# Fitting an antibody to elongation factor Ts

An aspartate in a loop, flanked by an arginine and a glycine, is the landmark of this site on elongation factor Ts from Candidatus Desantisbacteria. The binder is an antibody Fv.

Target: MNEGDAIKELRKSTGAPILDCRKVLKECGGDTEKARVILKEKGFAKAQRLESRSANQGTVASYIHHDGKAGALVEINCETDFVAKNEIFKALAKEITMQIVACSPLCVARENVSPDAVAKIPENEREDFYKTSCLLEQPSIRDGAVTIRDLIKEAMSKLGENIVVKRFIRYKVGE

Starting design: VH: EVQLVESGGGLVQPKGSLKLSCAASGFTFSDYSMNWVRQAPGKGLEWVARIHIKSSDYVTYYADSVKDRFTISRDDSQSMLYLQMNNLKTEDTAMYYCVRTRIKYWGQGTSVTVSS VL: DIQMTQSPASLSASVGETVTITCRASGNIFDGLAWFQQKQGKSPQLLVYNADFLADGVPSRFSGSGSGTQYSLKINSLQPEDFGSYYCQHLFKDPWTFGGGTKLEIK

This is the structural model for those sequences.
């Protein structure tokens, strides 16, 4: 595989900038698989750094179940209107909305749970409580091996902007 | 480019055993749950087994038709997925596909024929 | 387990026609539905995911729709390369299950 084809493949599979793909491929002596691992690790580290940045753009996503008995509204933020219109961002927004309707999280993050509420939960049951009640901690309904936080970080790595679930509301008839 | 290459298929007698392998490249294998899906000749697709990633304790799931006879496993250091098939039956005759989660990528398949 | 009922099992159509294939889930799958095309002797190829998102490189004459338990794949203006088998699959929770398939044949 020539260098140009290898760089193209790395960019397609990792989403990394062409210059990073070229640099890392050269550092790996042309080993595309080693380069891919390094570029994915760089993408994950990038997402962690992005988490501190302000995100005031985004979309409001909604879903009303076809029987009219349940629904949700979700505000999902990013940094620019350009990313808000991107298909990756839109697909993520739909995924999160469906997660909320299907799995009834109480809040977005474990930090949103009051200390008094946590104190009422036996210590050995607190992690299970967070994994069911906090959106970011929930296993995805599409792939139970990953959390909603993991999906957000993956999208952040690809889009290069902070992404935050600001808030949501869920209704179900009879609650 | 994502590639999934299955191997280890062949002709085997009933009650015999066979181990299928799938070599993965073009993506970070350890980040994805992996599956086996099979297709009997002239029939539709049947999911066989799934194995999660390390952070989910490598939890496994099996179709009822293969439970207790098949074992799915993975080696993340070698980017390999495996299917150990024991006590094979003629009904297990199929093309076996390696499939990554989010279902975008399928291998080309390896053929298993169980016949006396 | 969620069962997928796909119809019709076979369908004959001419080039240029529009066809619709349907899948019904035995429970709500929250748009976790994929459509695959399988040509004879080949592995399945993804067409649609999350009910209505087209996979990369799929022509716009394909479209997915539906929600809850009822989903459809529509193929406008059939081309010769569209003949083959089609499968739906739910991705809501384990185990994955597939529809029984639809064989699309030239009339």
């Amino acid at each position: 595989m020539n260098e140009g084809d290898a760089i193209k493949e790395l960019r397609k599979s990792t989403g990394a900038p062409i210059l990073d793909c070229r640099k890392v491929l050269k550092e790996c002596g042309g080993d595309t698989e080693k380069a891919r691992v390094i570029l994915k690790e760089k993408g994950f580290a990038k997402a962690q750094r992005l988490e501190s940045r302000s995100a005031n753009q985004g979309t409001v996503a909604s879903y009303i179940h076809h029987d009219g008995k349940a629904g949700a509204l979700v505000e999902i933020n990013c940094e620019t209107d350009f990313v808000a219109k991107n298909e990756i961002f839109k697909a993520l927004a739909k995924e999160i909305t469906m997660q909320i309707v299907a799995c009834s999280p109480l809040c977005v993050a474990r930090e949103n749970v009051s200390p008094d509420a946590v104190a009422k939960i036996p210590e050995n049951e607190r992690e299970d409580f967070y994994k069911t009640s906090c959106l970011l901690e929930q296993p995805s309904i599409r792939d139970g091996a990953v959390t909603i936080r993991d999906l957000i970080k993956e999208a952040m790595s690809k889009l290069g902007e902070n992404i935050v679930v600001k808030r949501f509301i869920r209704y179900k008839v009879g609650e | 480019e994502v590639q999934l290459v299955e191997s280890g298929g062949g002709l085997v007698q009933p009650k015999g055993s066979l181990k299928l392998s799938c070599a993965a490249s073009g993506f970070t294998f350890s980040d994805y749950s992996m599956n086996w899906v099979r297709q009997a000749p002239g029939k539709g697709l049947e999911w066989v087994a799934r194995i999660h990633i390390k952070s989910s304790d490598y939890v496994t799931y099996y179709a009822d038709s293969v439970k207790d006879r098949f074992t799915i496993s993975r080696d993340d250091s070698q980017s390999m997925l495996y299917l150990q098939m024991n006590n094979l039956k003629t009904e297990d005759t199929a093309m076996y596909y390696c499939v990554r989660t989010r279902i975008k990528y399928w291998g080309q398949g390896t053929s298993v024929t169980v016949s006396s | 387990d969620i069962q997928m009922t796909q119809s019709p099992a076979s369908l004959s159509a001419s080039v240029g026609e529009t066809v619709t294939i349907t899948c019904r889930a035995s429970g709500n799958i929250f748009d976790g539905l994929a459509w695959f095309q399988q040509k004879q002797g080949k592995s399945p190829q993804l067409l649609v995911y999350n009910a209505d998102f087209l996979a990369d490189g799929v022509p716009s004459r394909f479209s997915g729709s539906g929600s809850g338990t009822q989903y459809s794949l529509k193929i406008n203006s059939l081309q010769p390369e569209d003949f083959g088998s089609y499968y739906c699959q739910h991705l809501f929770k384990d185990p994955w299950t597939f529809g029984g398939g639809t064989k699309l044949e030239i009339k």

Every structure and outcome here is a computer prediction, and no binding was measured. Binder residues are marked VH or VL and numbered sequentially along each chain; unmarked residues, such as that aspartate, Asp143, are the target's. Each variant is built on and compared with the incumbent, the best design so far, and replaces it only if it improves on it.

## Variant 1

Problem: VL Phe30 rests against Met98, Val101 and Ala102, while VL Leu91 grazes Ile141 and Arg142. What does VL Phe30→Tyr + VL Leu91→Asn do?

Solution: The variant is predicted to bind far more weakly, with no reliable pose. Both mutations add polarity near nonpolar side chains, and either could be responsible.

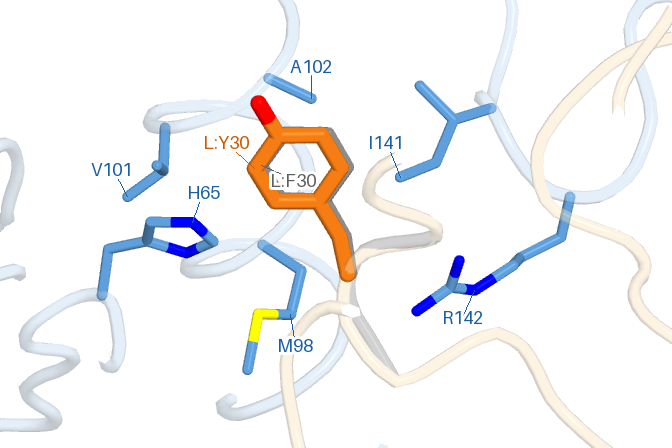
VL Phe30→Tyr overlaid on the incumbent's pose near Met98, Val101 and Ala102, with the old side chain gray, the new orange and target residues blue. In every panel, a dashed line is a polar contact in that particular model; a bond that most other predictions lack is treated as absent in the text.

## Variant 2

Problem: VH Ile53 contacts Ala145; VL Asp31 lies against Met98 and forms a salt bridge with Lys94. How does VH Ile53→Asn + VL Asp31→Lys fare?

Solution: It is expected to hurt badly, and its placement is uncertain. Reversing the charge opposite Lys94 probably turns attraction into repulsion, though the asparagine may contribute.

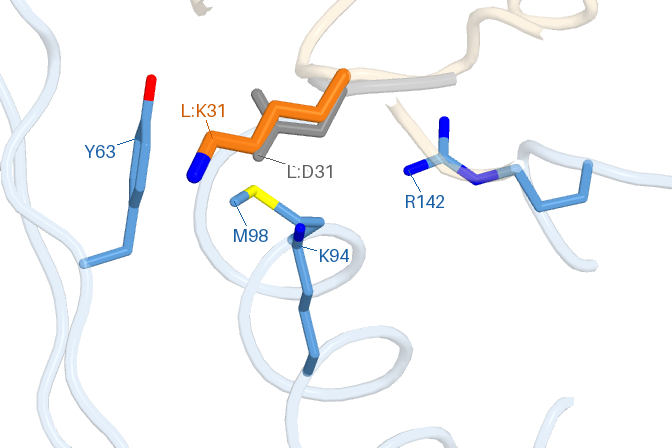
VL Asp31→Lys overlaid on the incumbent's pose near Lys94 and Met98.

## Variant 3

Problem: VH Gly26 makes backbone hydrogen bonds to Glu33 and Arg36. VL Asn50 hydrogen-bonds to Glu95 and, through its backbone, Lys94. What follows from VH Gly26→Pro + VL Asn50→Phe?

Solution: Much weaker binding is predicted, without a dependable pose. Proline restricts the backbone, and phenylalanine cannot replace the side-chain bond to Glu95; either might matter.

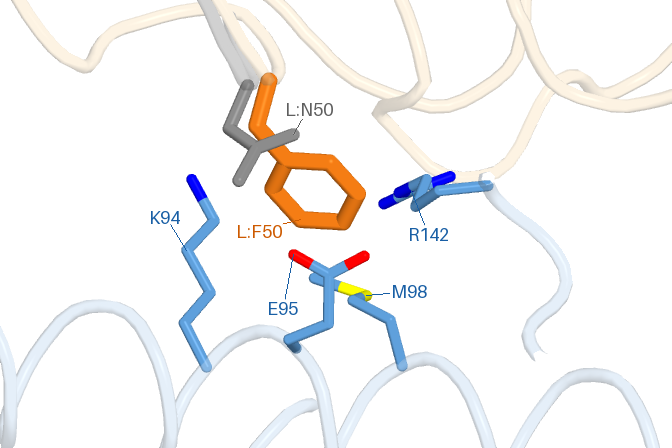
VL Asn50→Phe overlaid on the incumbent's pose near Lys94 and Glu95.

## Variant 4

Problem: VH Ser33 hydrogen-bonds to Asp143, and VL Gly32 brushes Arg142. What is the effect of VH Ser33→Thr + VL Gly32→Leu?

Solution: The pair is expected to hurt greatly, and no convincing complex emerges. Both mutations add bulk beside the target loop, where room may be scarce.

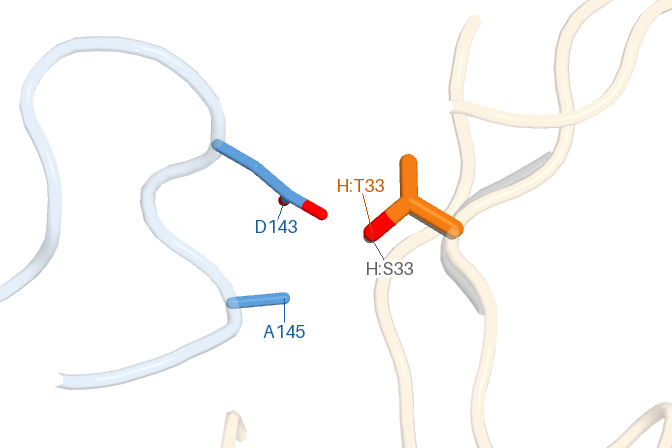
VH Ser33→Thr overlaid on the incumbent's pose near Asp143 and Ala145.

## Variant 5

Problem: VH Ile53 touches Ala145, and VH Arg102 forms salt bridges with Asp143 and Glu154. How does VH Ile53→Val + VH Arg102→Lys compare?

Solution: This variant is predicted to bind far more weakly and has no trustworthy pose. Lysine keeps the charge but lacks arginine's broad hydrogen-bonding group, while valine shortens the reach toward Ala145. Either loss could count.

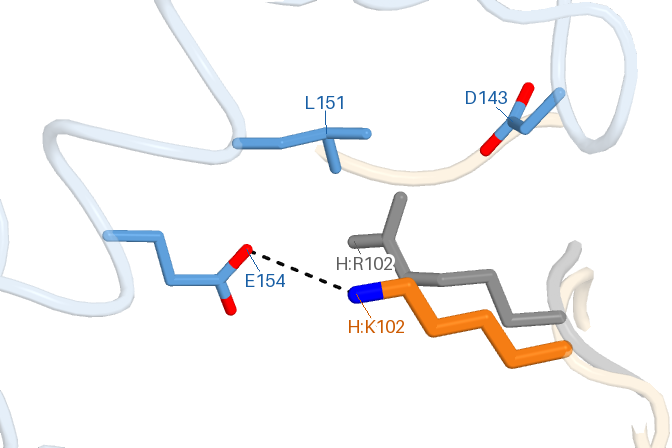
VH Arg102→Lys with Asp143, Leu151 and Glu154.

## Variant 6

Problem: VH Ile53 sits against Ala145, and VL Leu91 only skims Ile141 and Arg142. What comes of VH Ile53→Leu + VL Leu91→Asp?

Solution: The variant is predicted to bind more tightly and becomes the incumbent. VH Leu53 keeps the Ala145 contact, VL Asp91 forms a salt bridge with Arg142, and VL Lys93 gains a backbone-to-backbone hydrogen bond with Ile141. These gains plausibly outweigh VH Ser56 leaving Ala145 and VH Arg102 losing its bridge to Asp143.

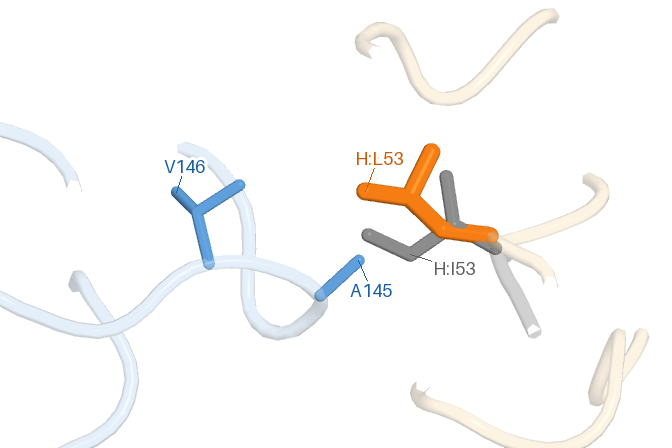
VH Ile53→Leu with Ala145 and Val146.

## Variant 7

Problem: VH Thr28 grazes Arg36, Val37 and Lys40, and VL Asn50 bonds through its backbone to Lys94. What does VH Thr28→Leu + VL Asn50→Gly change?

Solution: Predicted binding is much weaker. Yet VH Leu28 settles against Val37 and Lys40, and VL Gly50 keeps the backbone bond, so the contacts do not explain the result.

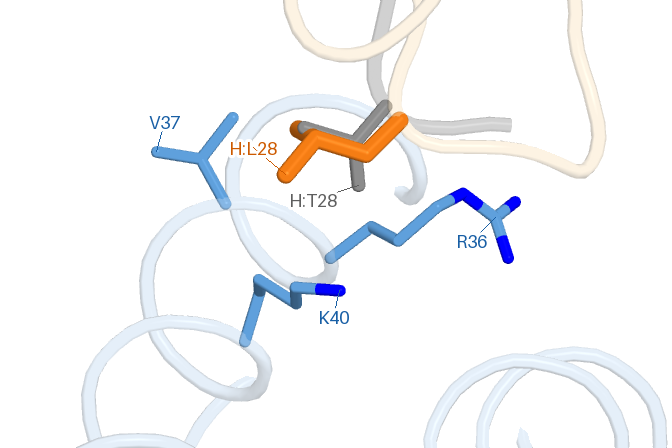
VH Thr28→Leu with Arg36, Val37 and Lys40.

## Variant 8

Problem: VH Phe27 lightly touches Glu33 and Arg36; VH His52 lies over Gly144 and Ala145. Where does VH Phe27→Leu + VH His52→Asp lead?

Solution: It is expected to hurt. VH Leu27 makes no lasting contact, and VH Asp52 retains Ala145 but brings negative charge near Asp143. Repulsion or the lost cover of Gly144 may be the cause, even though VH Arg102 regains its bridge to Asp143.

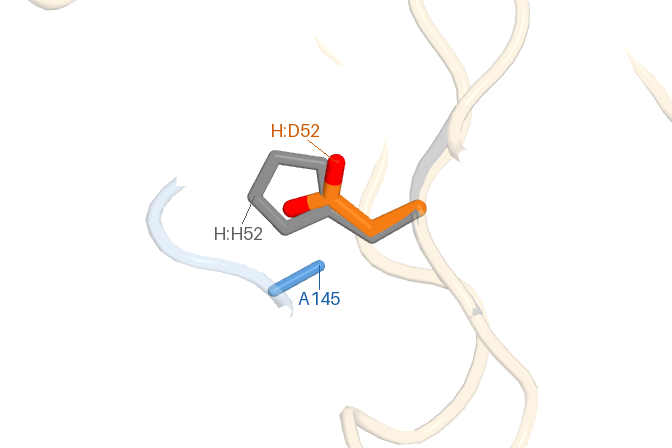
VH His52→Asp beside Ala145, with the old binder overlaid on the new pose.

## Variant 9

Problem: VL Asn28 touches and hydrogen-bonds to His65, while VL Phe92 leans on Ile141. What happens with VL Asn28→Ile + VL Phe92→Leu?

Solution: These mutations are expected to help, giving a new incumbent. VL Ile28 lies against His65 and His66, and VL Leu92 still meets Ile141. VL Phe30 now reaches His65 and VH Tyr32 hydrogen-bonds to Glu154, while the backbone bonds from VH Glu1 to Glu9 and VH Gly26 to Glu33 disappear. Better packing around the histidines is one possible reason.

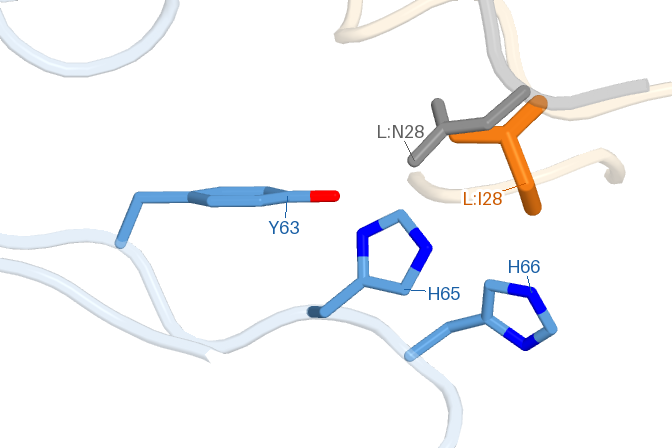
VL Asn28→Ile with Tyr63, His65 and His66.

## Variant 10

Problem: VH Gly26 now just brushes Ser13, and VL Pro95 has no regular target contact. What is predicted for VH Gly26→His + VL Pro95→Leu?

Solution: Tighter binding is predicted, and this variant takes over as incumbent. Neither new residue steadily touches the target. However, VH Ser56 returns to Ala145, and VL Asp94 hydrogen-bonds to the Gly144 backbone despite nearing the like-charged Asp143. The effect is probably indirect; removing proline may let the VL loop adjust.

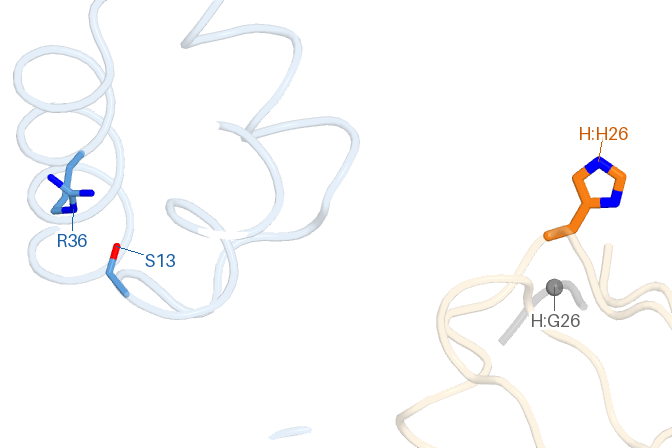
VH Gly26→His with Ser13 and Arg36.

## Variant 11

Problem: VL Asp31 pairs with Lys94, and VL Asp94 bonds to Gly144 close to Asp143. How does VL Asp31→Thr + VL Asp94→Leu perform?

Solution: It is predicted to bind far more weakly, with no clear pose. Losing the side chains behind a salt bridge and a hydrogen bond likely outweighs any relief of repulsion.

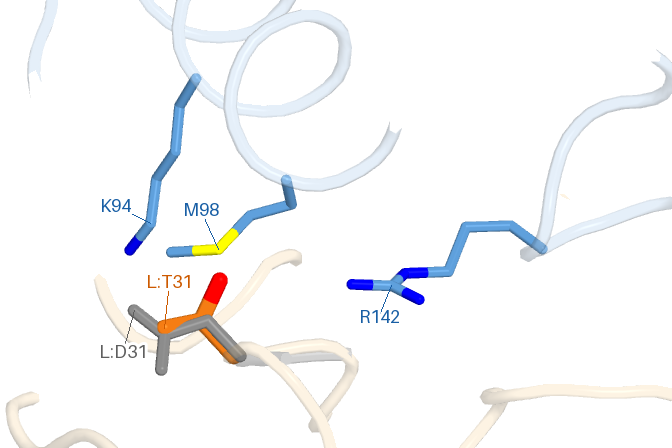
VL Asp31→Thr overlaid on the incumbent's pose near Lys94 and Met98.

## Variant 12

Problem: VL Asp91 forms a salt bridge with Arg142, and VL Asp94 bonds to Gly144. What results from VL Asp91→Ala + VL Asp94→Asn?

Solution: The change is expected to hurt. VL Ala91 only grazes Ile141 and Arg142, VL Asn94 scarcely reaches Gly144, and VH Ser56 leaves Ala145. The lost polar bonds are the likely cost, though the two mutations cannot be separated.

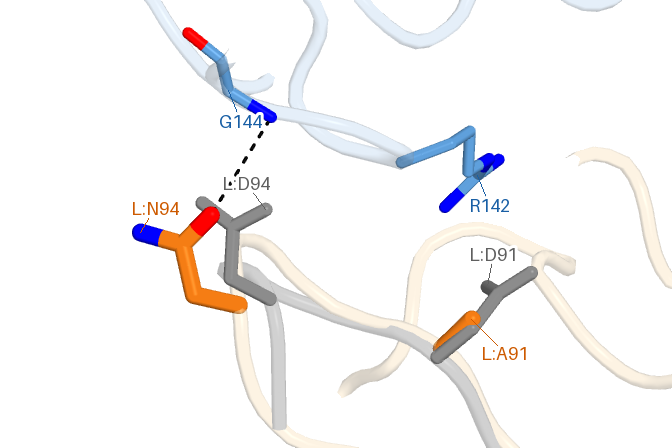
VL Asp91→Ala + VL Asp94→Asn with Arg142 and Gly144, the old binder overlaid on the new pose.

## Variant 13

Problem: VH His52 covers Gly144 and Ala145, and VL Gly32 skims Arg142. What does VH His52→Ser + VL Gly32→Asp bring?

Solution: A large drop in binding is predicted, and the pose is unresolved. Serine offers less surface than histidine. Aspartate could attract Arg142, but variant 4 also hints that a side chain may not fit at VL position 32.

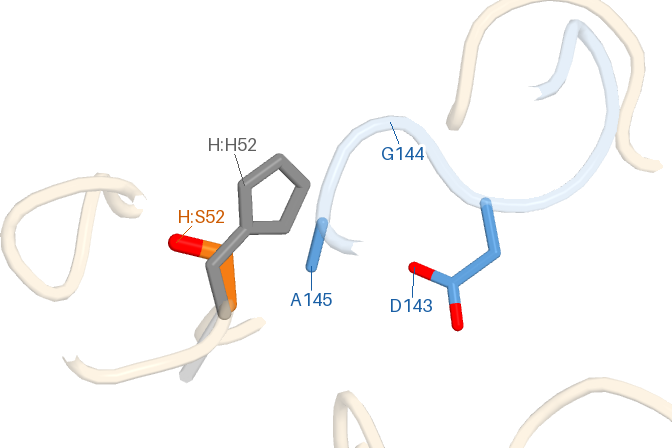
VH His52→Ser overlaid on the incumbent's pose near Asp143, Gly144 and Ala145.

## Variant 14

Problem: VL Asp31 contacts Lys94 and Met98, and VL Lys93 shares a backbone hydrogen bond with Ile141. How does VL Asp31→Phe + VL Lys93→Arg turn out?

Solution: It is expected to hurt severely. VL Phe31 lies against Tyr63, Lys94 and Met98, and VL Arg93 keeps the backbone bond, but VL Phe30 loses Ile141. New packing and outlying gains, including a bridge from VH Asp31 to Lys40, apparently cannot replace the Lys94 salt bridge.

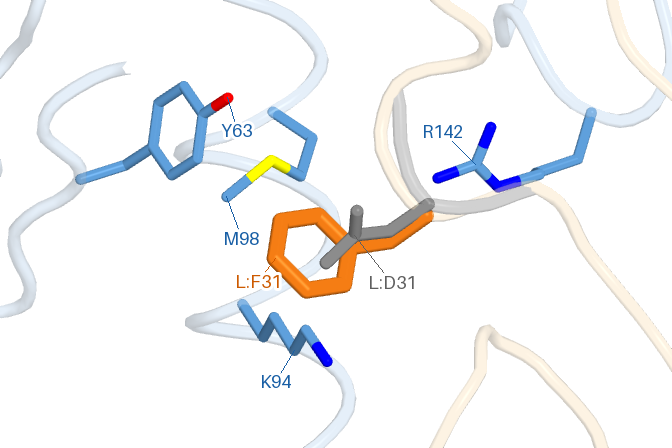
VL Asp31→Phe with Tyr63, Lys94 and Met98, the old binder overlaid on the new pose.

## Variant 15

Problem: VL Phe30 nestles among His65, Met98, Ala102 and Ile141, and the VL Asn50 backbone bonds to Lys94. What is the outcome of VL Phe30→Leu + VL Asn50→Lys?

Solution: The variant is predicted to bind more weakly. VL Leu30 trades His65 for Tyr63, while VL Lys50 keeps the backbone bond and adds contact with Ala91 and Glu95. The contacts give no clear cause, though leucine may fill the pocket less well than a ring.

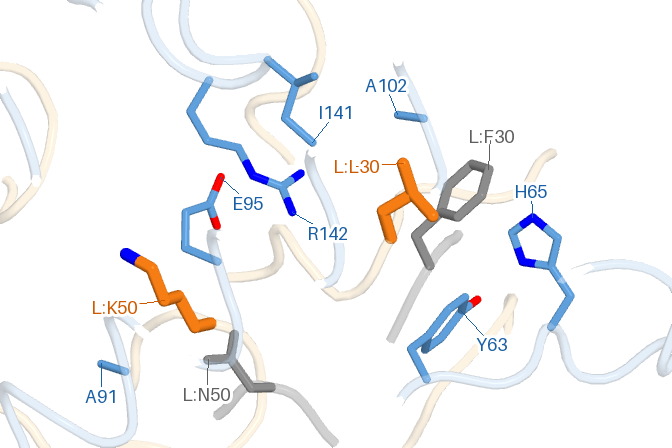
VL Phe30→Leu + VL Asn50→Lys with Tyr63, His65, Ala91, Glu95, Ala102 and Ile141.

## Variant 16

Problem: VH Ser56 touches Ala145, and the VL Lys93 backbone bonds to Ile141. What follows from VH Ser56→Leu + VL Lys93→Ile?

Solution: Expected binding falls sharply. Both new residues keep those contacts, but VH Ser33 and VH Arg50 lose their polar bonds to Asp143, and VH Tyr32 loses its bond to Glu154. The mutations may shift the binder enough to loosen this network.

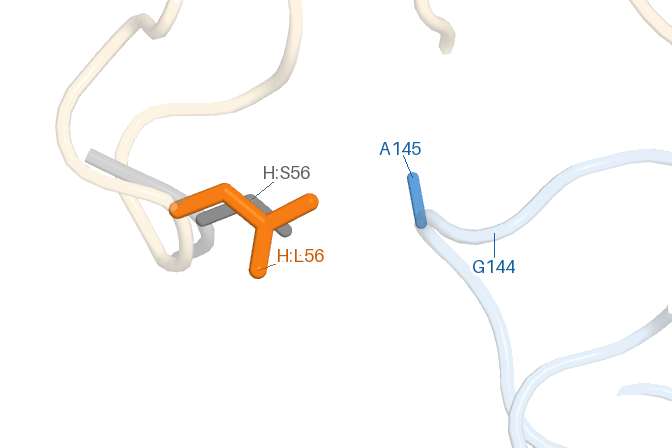
VH Ser56→Leu with Gly144 and Ala145, the old binder overlaid on the new pose.

## Variant 17

Problem: VH Arg50 forms a salt bridge with Asp143, as VL Asp31 does with Lys94. What does VH Arg50→Thr + VL Asp31→Tyr do?

Solution: The pair is expected to hurt substantially. VH Thr50 has no steady contact, and VL Tyr31 rests against Tyr63, Lys94 and Met98 without a charge. Losing both bridges is the probable reason.

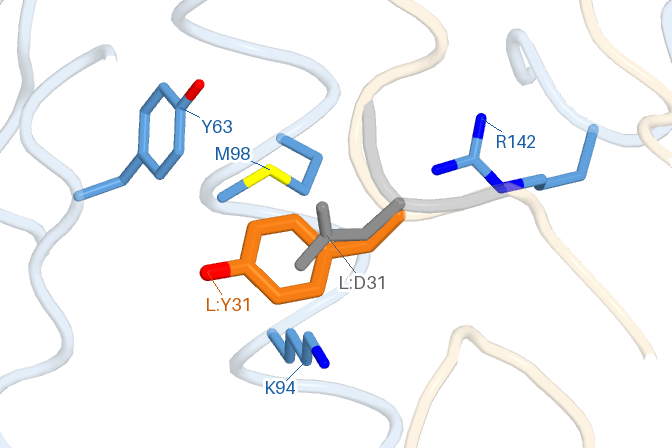
VL Asp31→Tyr with Tyr63, Lys94 and Met98, the old binder overlaid on the new pose.

## What this target wants

The best design is variant 10, which carries VH Gly26→His + VH Ile53→Leu + VL Asn28→Ile + VL Leu91→Asp + VL Phe92→Leu + VL Pro95→Leu. It is predicted to bind far more tightly than the starting design, with a confidently modelled interface.

Final design: VH: EVQLVESGGGLVQPKGSLKLSCAASHFTFSDYSMNWVRQAPGKGLEWVARIHLKSSDYVTYYADSVKDRFTISRDDSQSMLYLQMNNLKTEDTAMYYCVRTRIKYWGQGTSVTVSS VL: DIQMTQSPASLSASVGETVTITCRASGIIFDGLAWFQQKQGKSPQLLVYNADFLADGVPSRFSGSGSGTQYSLKINSLQPEDFGSYYCQHDLKDLWTFGGGTKLEIK

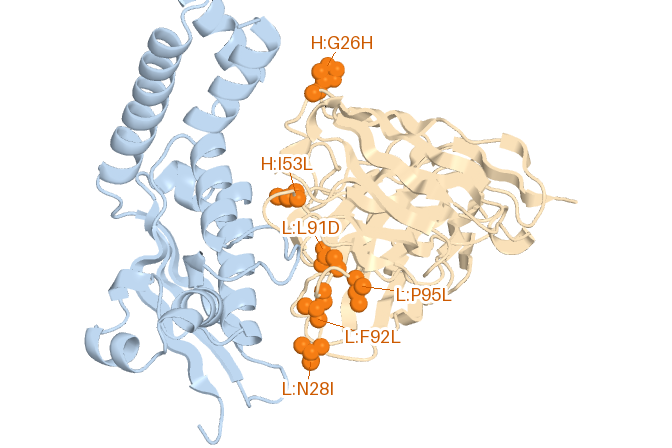
The final complex, with the target pale blue, the binder pale orange and side chains changed from the start as orange spheres.

Because mutations came in pairs, single-position preferences remain inferences. The predictions favor matching the site's charges: VL Asp91 for Arg142, VL Asp31 and VL Asp52 for Lys94, VH Arg102 for Glu154, and VH Arg50 for Asp143, supported by the hydroxyls of VH Ser33 and VH Thr101. VL Asp94 adds a hydrogen bond to Gly144.

They also favor close packing: the VL Phe30 ring in the pocket around Met98, VL Leu92 on Ile141, VL Phe53 on the helix bearing Lys94, and VH His52 and VH Leu53 over Ala145.

They disfavor replacing VL Asp31 with a neutral or positive residue, enlarging VL Gly32, exchanging VH His52 for a small polar or acidic residue, and trading salt bridges for extra nonpolar contact.